Biochemist: The target is a bacterial nucleotidyltransferase, possibly just one domain of it.

Target sequence: MKRDGVLRILAANREKLGRFSVKSIALFGSVARDEAVPGSDIDLLVEFSEPVGLFDFIRLKNHLEDLLQAPVDLVTPDALKDRIREKILREAIRAA

Our starting design, an 86-residue minibinder: RNKLLEIGKEAFIEVLKFMKENLGEISDEEFEKLEKSYDKYPDNFSFIVEAARIDSKGNIFAVIDYNGKTIVLRREGGKTSVYELQ

Computed backbone of the complex, before any changes:
Amino acid sequence: MKRDGVLRILAANREKLGRFSVKSIALFGSVARDEAVPGSDIDLLVEFSEPVGLFDFIRLKNHLEDLLQAPVDLVTPDALKDRIREKILREAIRAA
Amino acid sequence: RNKLLEIGKEAFIEVLKFMKENLGEISDEEFEKLEKSYDKYPDNFSFIVEAARIDSKGNIFAVIDYNGKTIVLRREGGKTSVYELQ
Repeated sequence: MKRDGVLRILAANREKLGRFSVKSIALFGSVARDEAVPGSDIDLLVEFSEPVGLFDFIRLKNHLEDLLQAPVDLVTPDALKDRIREKILREAIRAA
Repeated sequence: RNKLLEIGKEAFIEVLKFMKENLGEISDEEFEKLEKSYDKYPDNFSFIVEAARIDSKGNIFAVIDYNGKTIVLRREGGKTSVYELQ
């Protein structure tokens, strides 16, 4: 899926994402750079407005894969290695 | 999708086991109830995560804060490890 398509779908679903306590969600990686090939993962960086549980995180990932019809790599900022965190934050494009 | 949920349930059991055996945070009775309710875990109980990543292959990294303790869960290549950060 193309970058702008992913951004559009996520923006259109902002209210539903809020029901998962999502404060913001951003696209990074090959899709954000418009370098993705068929079968590429969609890399998403998520921040929550309130604490969530492990199964809430799993359900969000599954929901995102259903919305985007593609594999999703879902990560919070604090789970990124220090070395790459700044690079990812610079390239990330906020979708919702 | 069902596969990731089952992977998550397996990882959850390993966290519960760690908490029972090493931290005294889960009683034997609580562990048995939760283990027997395996198919219903997603709706009934979840640990708060401070940080998480789940990749497209179902590998899980989670940092869990529970009762002032920091517990790390990693599941990679079908193997789950759980440990406390000091």

What is the site like?

Structural biologist: It spans a target helix carrying F55, F57, I58 and K61, the loop before it, and a strand from V72 to T76. The binder's first strand makes backbone hydrogen bonds to the target, and its helices lie against the target helix. All structures and binding outcomes here are computed, and nothing is measured.

Biochemist: What does the binder replacement L5→R do?

Structural biologist: The candidate ranks far worse and is dropped. L5, in the first helix, rests against target F55, whereas with arginine the model finds no reliable pose. A charge probably suits this nonpolar contact poorly.

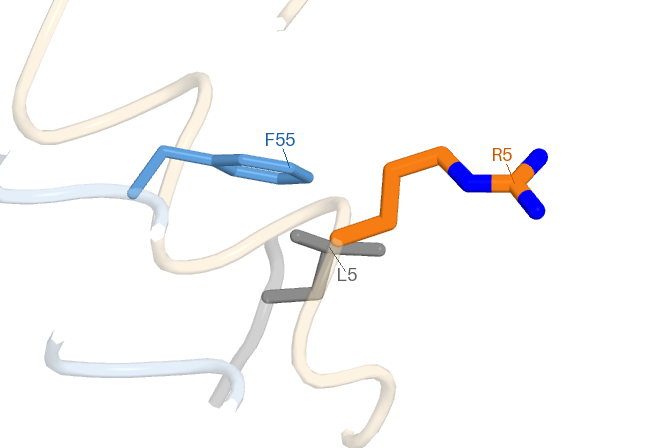
L5→R near target F55, with the old side chain gray, the new one orange and target residues blue. Each close-up shows one of several predicted models, with close polar atoms joined by dashes; the description keeps to bonds found in a majority of the models.

Biochemist: And I48→D/A52→V/D55→M, in the first strand?

Structural biologist: This also ranks far lower, so we keep the start. Binder I48 touches target P51 and V52, A52 meets target F57 and T76, and D55 only grazes the target. The candidate has no dependable pose. Aspartate beside nonpolar residues is a suspect, but no replacement is isolated.

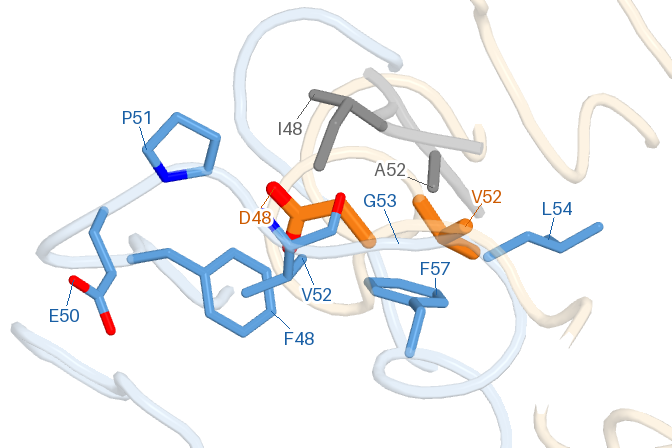
A52→V and I48→D laid onto the earlier design's pose, with target P51, V52, L54 and F57.

Biochemist: What about A11→V/V15→L/S37→N?

Structural biologist: It is predicted to bind more tightly and becomes the running best. None of the old side chains steadily touches the target. Now V11 and L15 in the first helix both reach target F55, as does binder F47, while loop residue N37 stays clear. Fuller nonpolar cover of the ring may outweigh the loss of binder K9's contact and S46's hydrogen bonds.

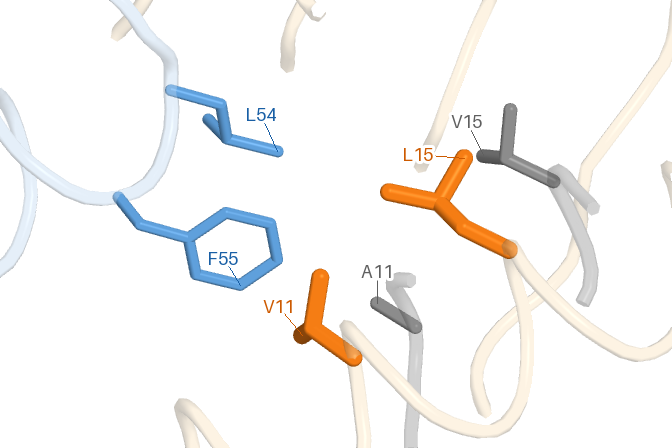
A11→V and V15→L beside target L54 and F55.

Biochemist: How does I48→T fare?

Structural biologist: It ranks about the same and is not kept. Threonine touches target P51 as isoleucine does, so a smaller, partly polar side chain seems sufficient here.

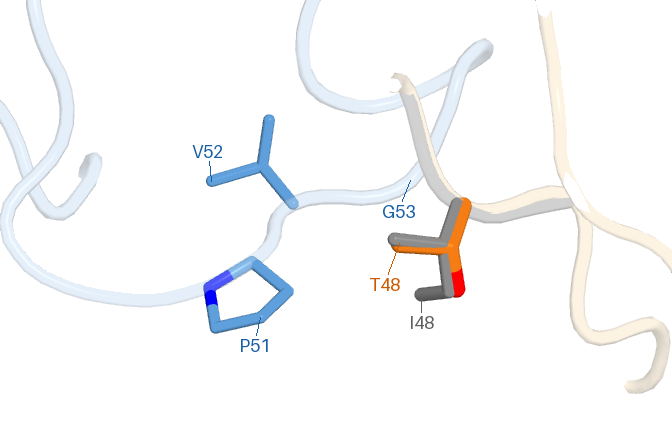
I48→T with target P51, V52 and G53.

Biochemist: And I13→L/L15→V/I26→L?

Structural biologist: The ranking holds level, and the running best stands. Binder positions 13 and 26 stay off the target. V15 still reaches target F55, though binder F47 loses it, so leucine at 15 appears unlikely to explain the earlier gain alone.

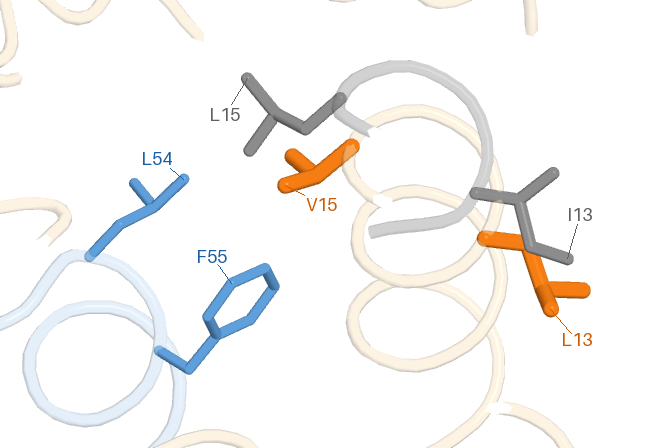
L15→V and I13→L, with target L54 and F55.

Biochemist: What comes of L4→N/E50→N/R53→F?

Structural biologist: Predicted binding is essentially unchanged, so none is retained. In the first helix, N4 gives up leucine's contact with target I58 but hydrogen-bonds to K61, N62 and E65, perhaps an even trade. Binder position 50 still only brushes target D78, and F53 lies against target V75 as arginine does.

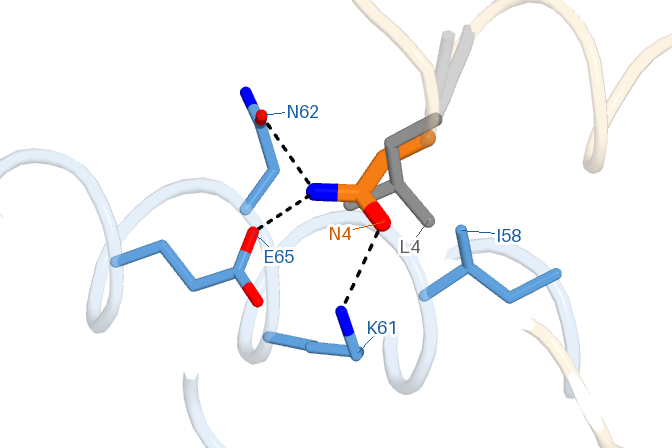
L4→N among target I58, K61, N62 and E65.

Biochemist: What about R1→S, at the binder's amino terminus?

Structural biologist: The modelled interface improves, giving a new running best. R1 pairs with target D66 in the start but has no steady partner by this stage. S1 hydrogen-bonds through its backbone to target N62, while binder I54 gains contact with target I58, and S56 with D41. The shorter side chain may let the terminus settle closer.

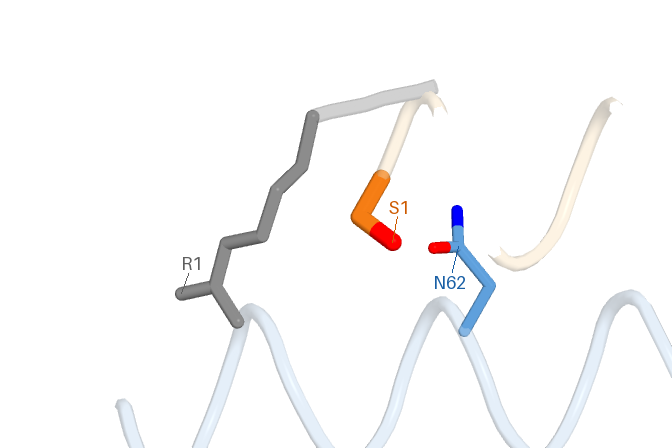
R1→S beside target N62.

Biochemist: And P42→V/I48→T/A52→I?

Structural biologist: This candidate ranks higher, and all three replacements carry forward. The partners stay the same: target F55 for position 42 in the third helix, P51 for 48, and F57 for 52, whose backbone still bonds to T76. Binder Y38 also gains F55, and V49 gains target V52. Isoleucine may fill the space beside F57 better than alanine. Since I48→T alone was neutral, the other two look likelier causes, but they cannot be separated.

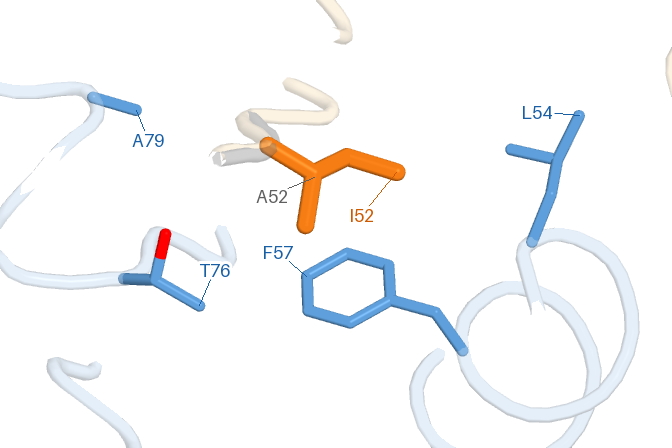
A52→I with target L54, F57, T76 and A79.

Biochemist: How about V42→I/D43→K/I52→M?

Structural biologist: It is predicted to bind more weakly and is set aside. I42 keeps target F55, though binder Y38 loses it, and M52 reaches target L54 as well as F57. Binder D43 forms a salt bridge with target R59, despite sitting near D56, while K43 has no steady partner. Losing that bridge is a plausible cost.

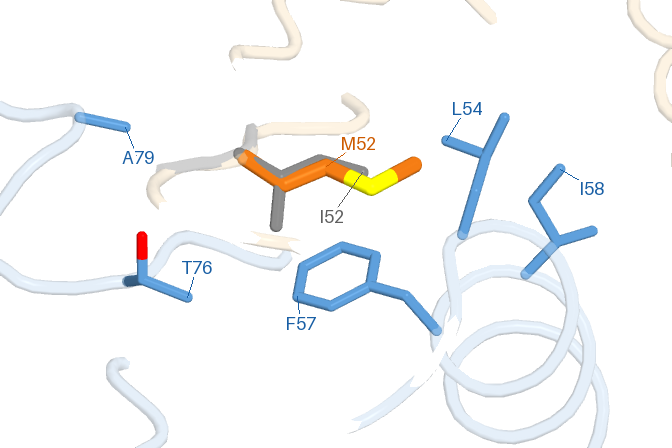
I52→M with target L54, F57, I58, T76 and A79.

Biochemist: What happens with L15→W?

Structural biologist: The modelled interface deteriorates, so leucine stays. L15 touches target F55, but tryptophan makes no lasting target contact. Valine and leucine can both reach the ring, which suggests tryptophan is too bulky to sit the same way.

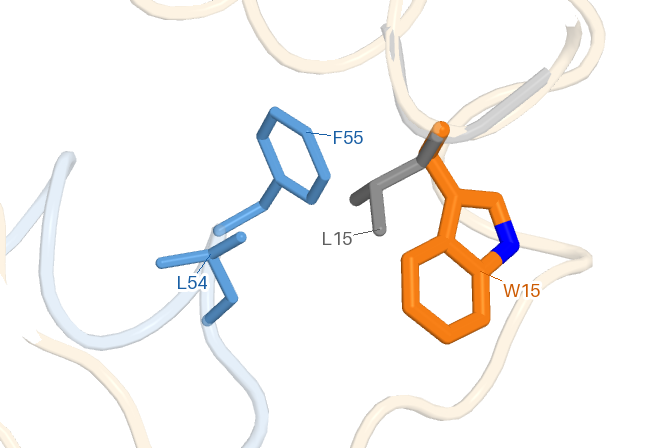
L15→W near target L54 and F55.

Biochemist: And F12→K/E50→D/I52→Q?

Structural biologist: By the model it is far less likely to bind, and it is discarded. F12, in the first helix, lies against target F55. K12 does not, and binder L15 and V42 lose the ring too, although K9 gains it. Q52 keeps its contacts and adds a hydrogen bond to the backbone of target V52, while D50 remains marginal. Polar groups at two nonpolar positions probably cost more than that bond returns.

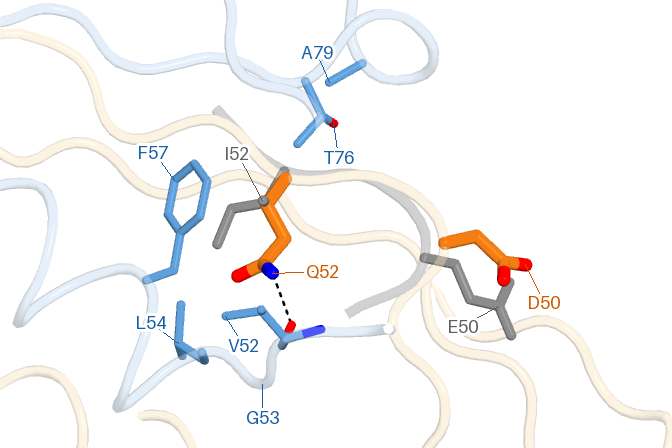
I52→Q and E50→D, with target V52, L54, F57 and T76.

Biochemist: What does F12→L/E50→K/I54→A give?

Structural biologist: A lower rank, leaving the running best in place. L12 loses target F55, and K50 hardly meets D78. In the strand, A54 keeps target K61 and the backbone bond to L74 but loses F57. Binder R53 also leaves its salt bridge with target D73 and ends up near the like-charged K81. Any of these losses could contribute.

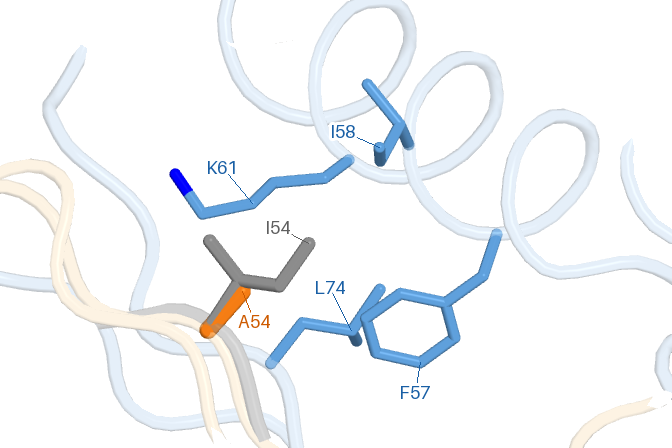
I54→A with target F57, I58, K61 and L74.

Biochemist: And G8→A/A51→S/I52→V?

Structural biologist: It ranks much as before and is not adopted. A8, in the first helix, contacts target F55 and I58, which glycine only skims. S51 keeps target D78 and A79, and V52 keeps F57 and T76. Valine is tolerated here, which makes it a less likely culprit in the earlier I48→D/A52→V/D55→M candidate.

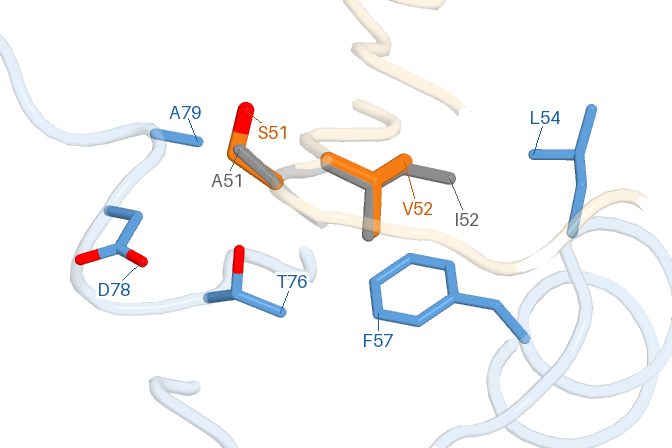
I52→V and A51→S, with target F57, T76, D78 and A79.

Biochemist: What about F12→L/E50→Q/R53→P?

Structural biologist: That ranks far worse and is rejected. No trustworthy pose emerges to preserve F12's contact with target F55, E50's glancing one with D78, or R53's with D73 and V75. The other candidate with L12 keeps a pose, so I suspect proline, which lacks a backbone NH and may distort the strand between binder 52 and 54, both hydrogen-bonded to the target.

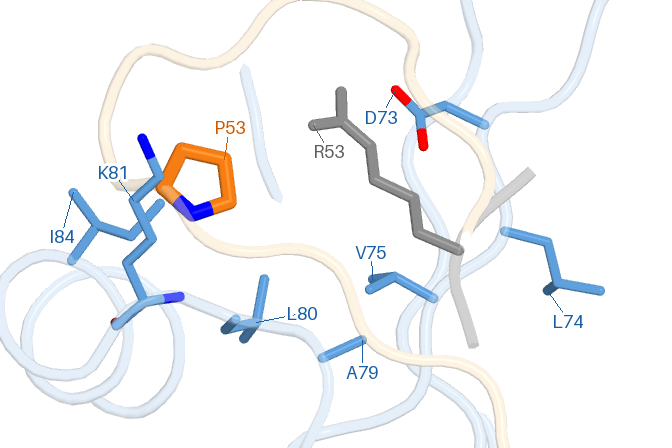
R53→P laid onto the earlier design's pose, with target D73, L74 and V75.

Biochemist: How does T48→M/A51→Y/F61→V do?

Structural biologist: Predicted binding is weaker, so we pass over it. M48 extends from target P51 to V52 and G53, and Y51 retains D78 and A79. In the binder's second strand, V61 loses a faint contact with target A79. These contacts do not explain the decline.

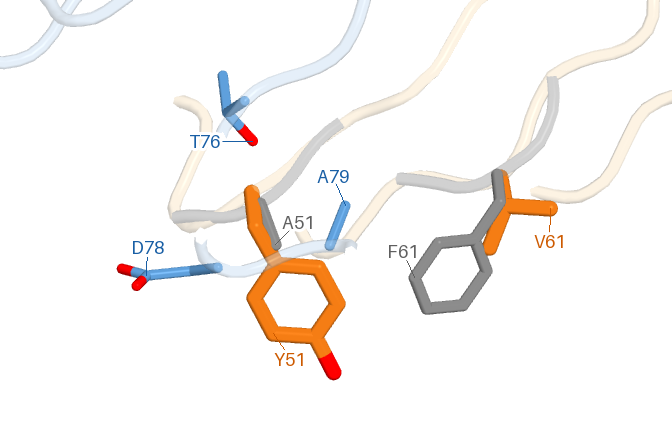
A51→Y and F61→V, with target T76, D78 and A79.

Biochemist: And D43→Q/R53→S/I54→V?

Structural biologist: It ranks worse, and the running best is unchanged. Q43 loses the salt bridge to target R59, and S53 the one to D73, though it still touches V75. V54 retains isoleucine's partners. New hydrogen bonds from binder S56 to target D73 apparently fail to compensate, but the blame cannot be assigned to one replacement.

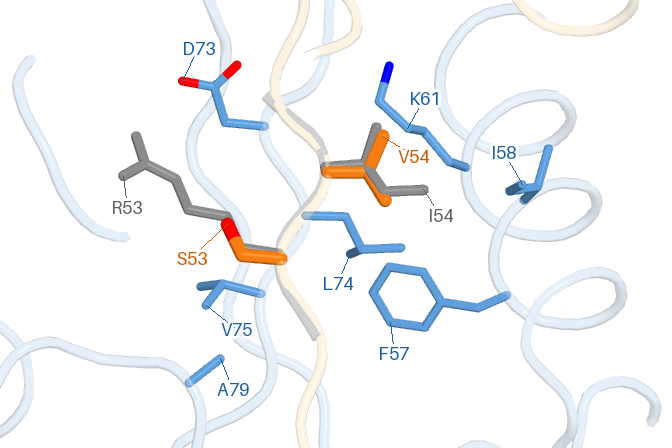
I54→V and R53→S, with target F57, K61, D73, L74 and V75.

Biochemist: What does F12→T do?

Structural biologist: The model finds it less likely to bind, so phenylalanine stays. T12 only grazes target L54 and F55, and binder L15 and F47 lose F55 as well. This isolated replacement suggests that the aromatic ring both contacts F55 and holds its neighbours in place, consistent with the declines in candidates carrying lysine or leucine here.

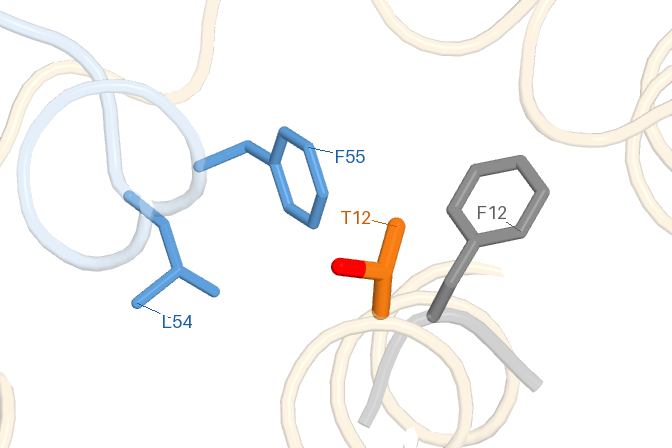
F12→T beside target L54 and F55.

Biochemist: Which design is best overall?

Structural biologist: The one carrying R1→S/A11→V/V15→L/S37→N/P42→V/I48→T/A52→I. It ranks far better than the start, and its predicted interface is confident.

Its sequence is: SNKLLEIGKEVFIELLKFMKENLGEISDEEFEKLEKNYDKYVDNFSFTVEAIRIDSKGNIFAVIDYNGKTIVLRREGGKTSVYELQ

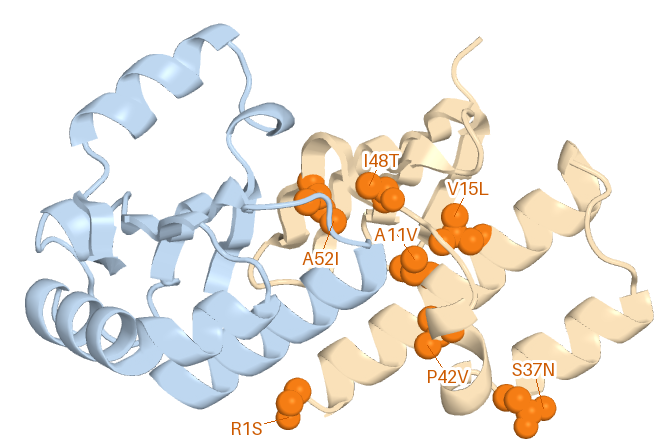
The whole final complex, with the target pale blue, the binder pale orange and side chains that differ from the start as orange spheres.

Biochemist: So what does this target want from a binder?

Structural biologist: The predictions favor a nonpolar enclosure for target F55, built from binder F12, L15, Y38, V42 and F47, with phenylalanine at 12 and a moderate aliphatic side chain at 15. They also favor an intact backbone run, with binder 47, 49, 52 and 54 hydrogen-bonding to target L54, V52, T76 and L74, respectively. Isoleucine or valine at 52 and isoleucine at 54 suit target F57.

Around that core, serine is preferred to arginine at binder position 1, threonine suffices at 48, and 51 stays small. D43 and R53 supply salt bridges to target R59 and D73, though the evidence for them comes only from combined replacements, and phenylalanine at 53 was tolerated earlier.

The clearest things to avoid are arginine at binder 5, tryptophan at 15 and loss of the ring at 12. Less certainly, the predictions argue against aspartate at 48, glutamine at 52 and proline at 53.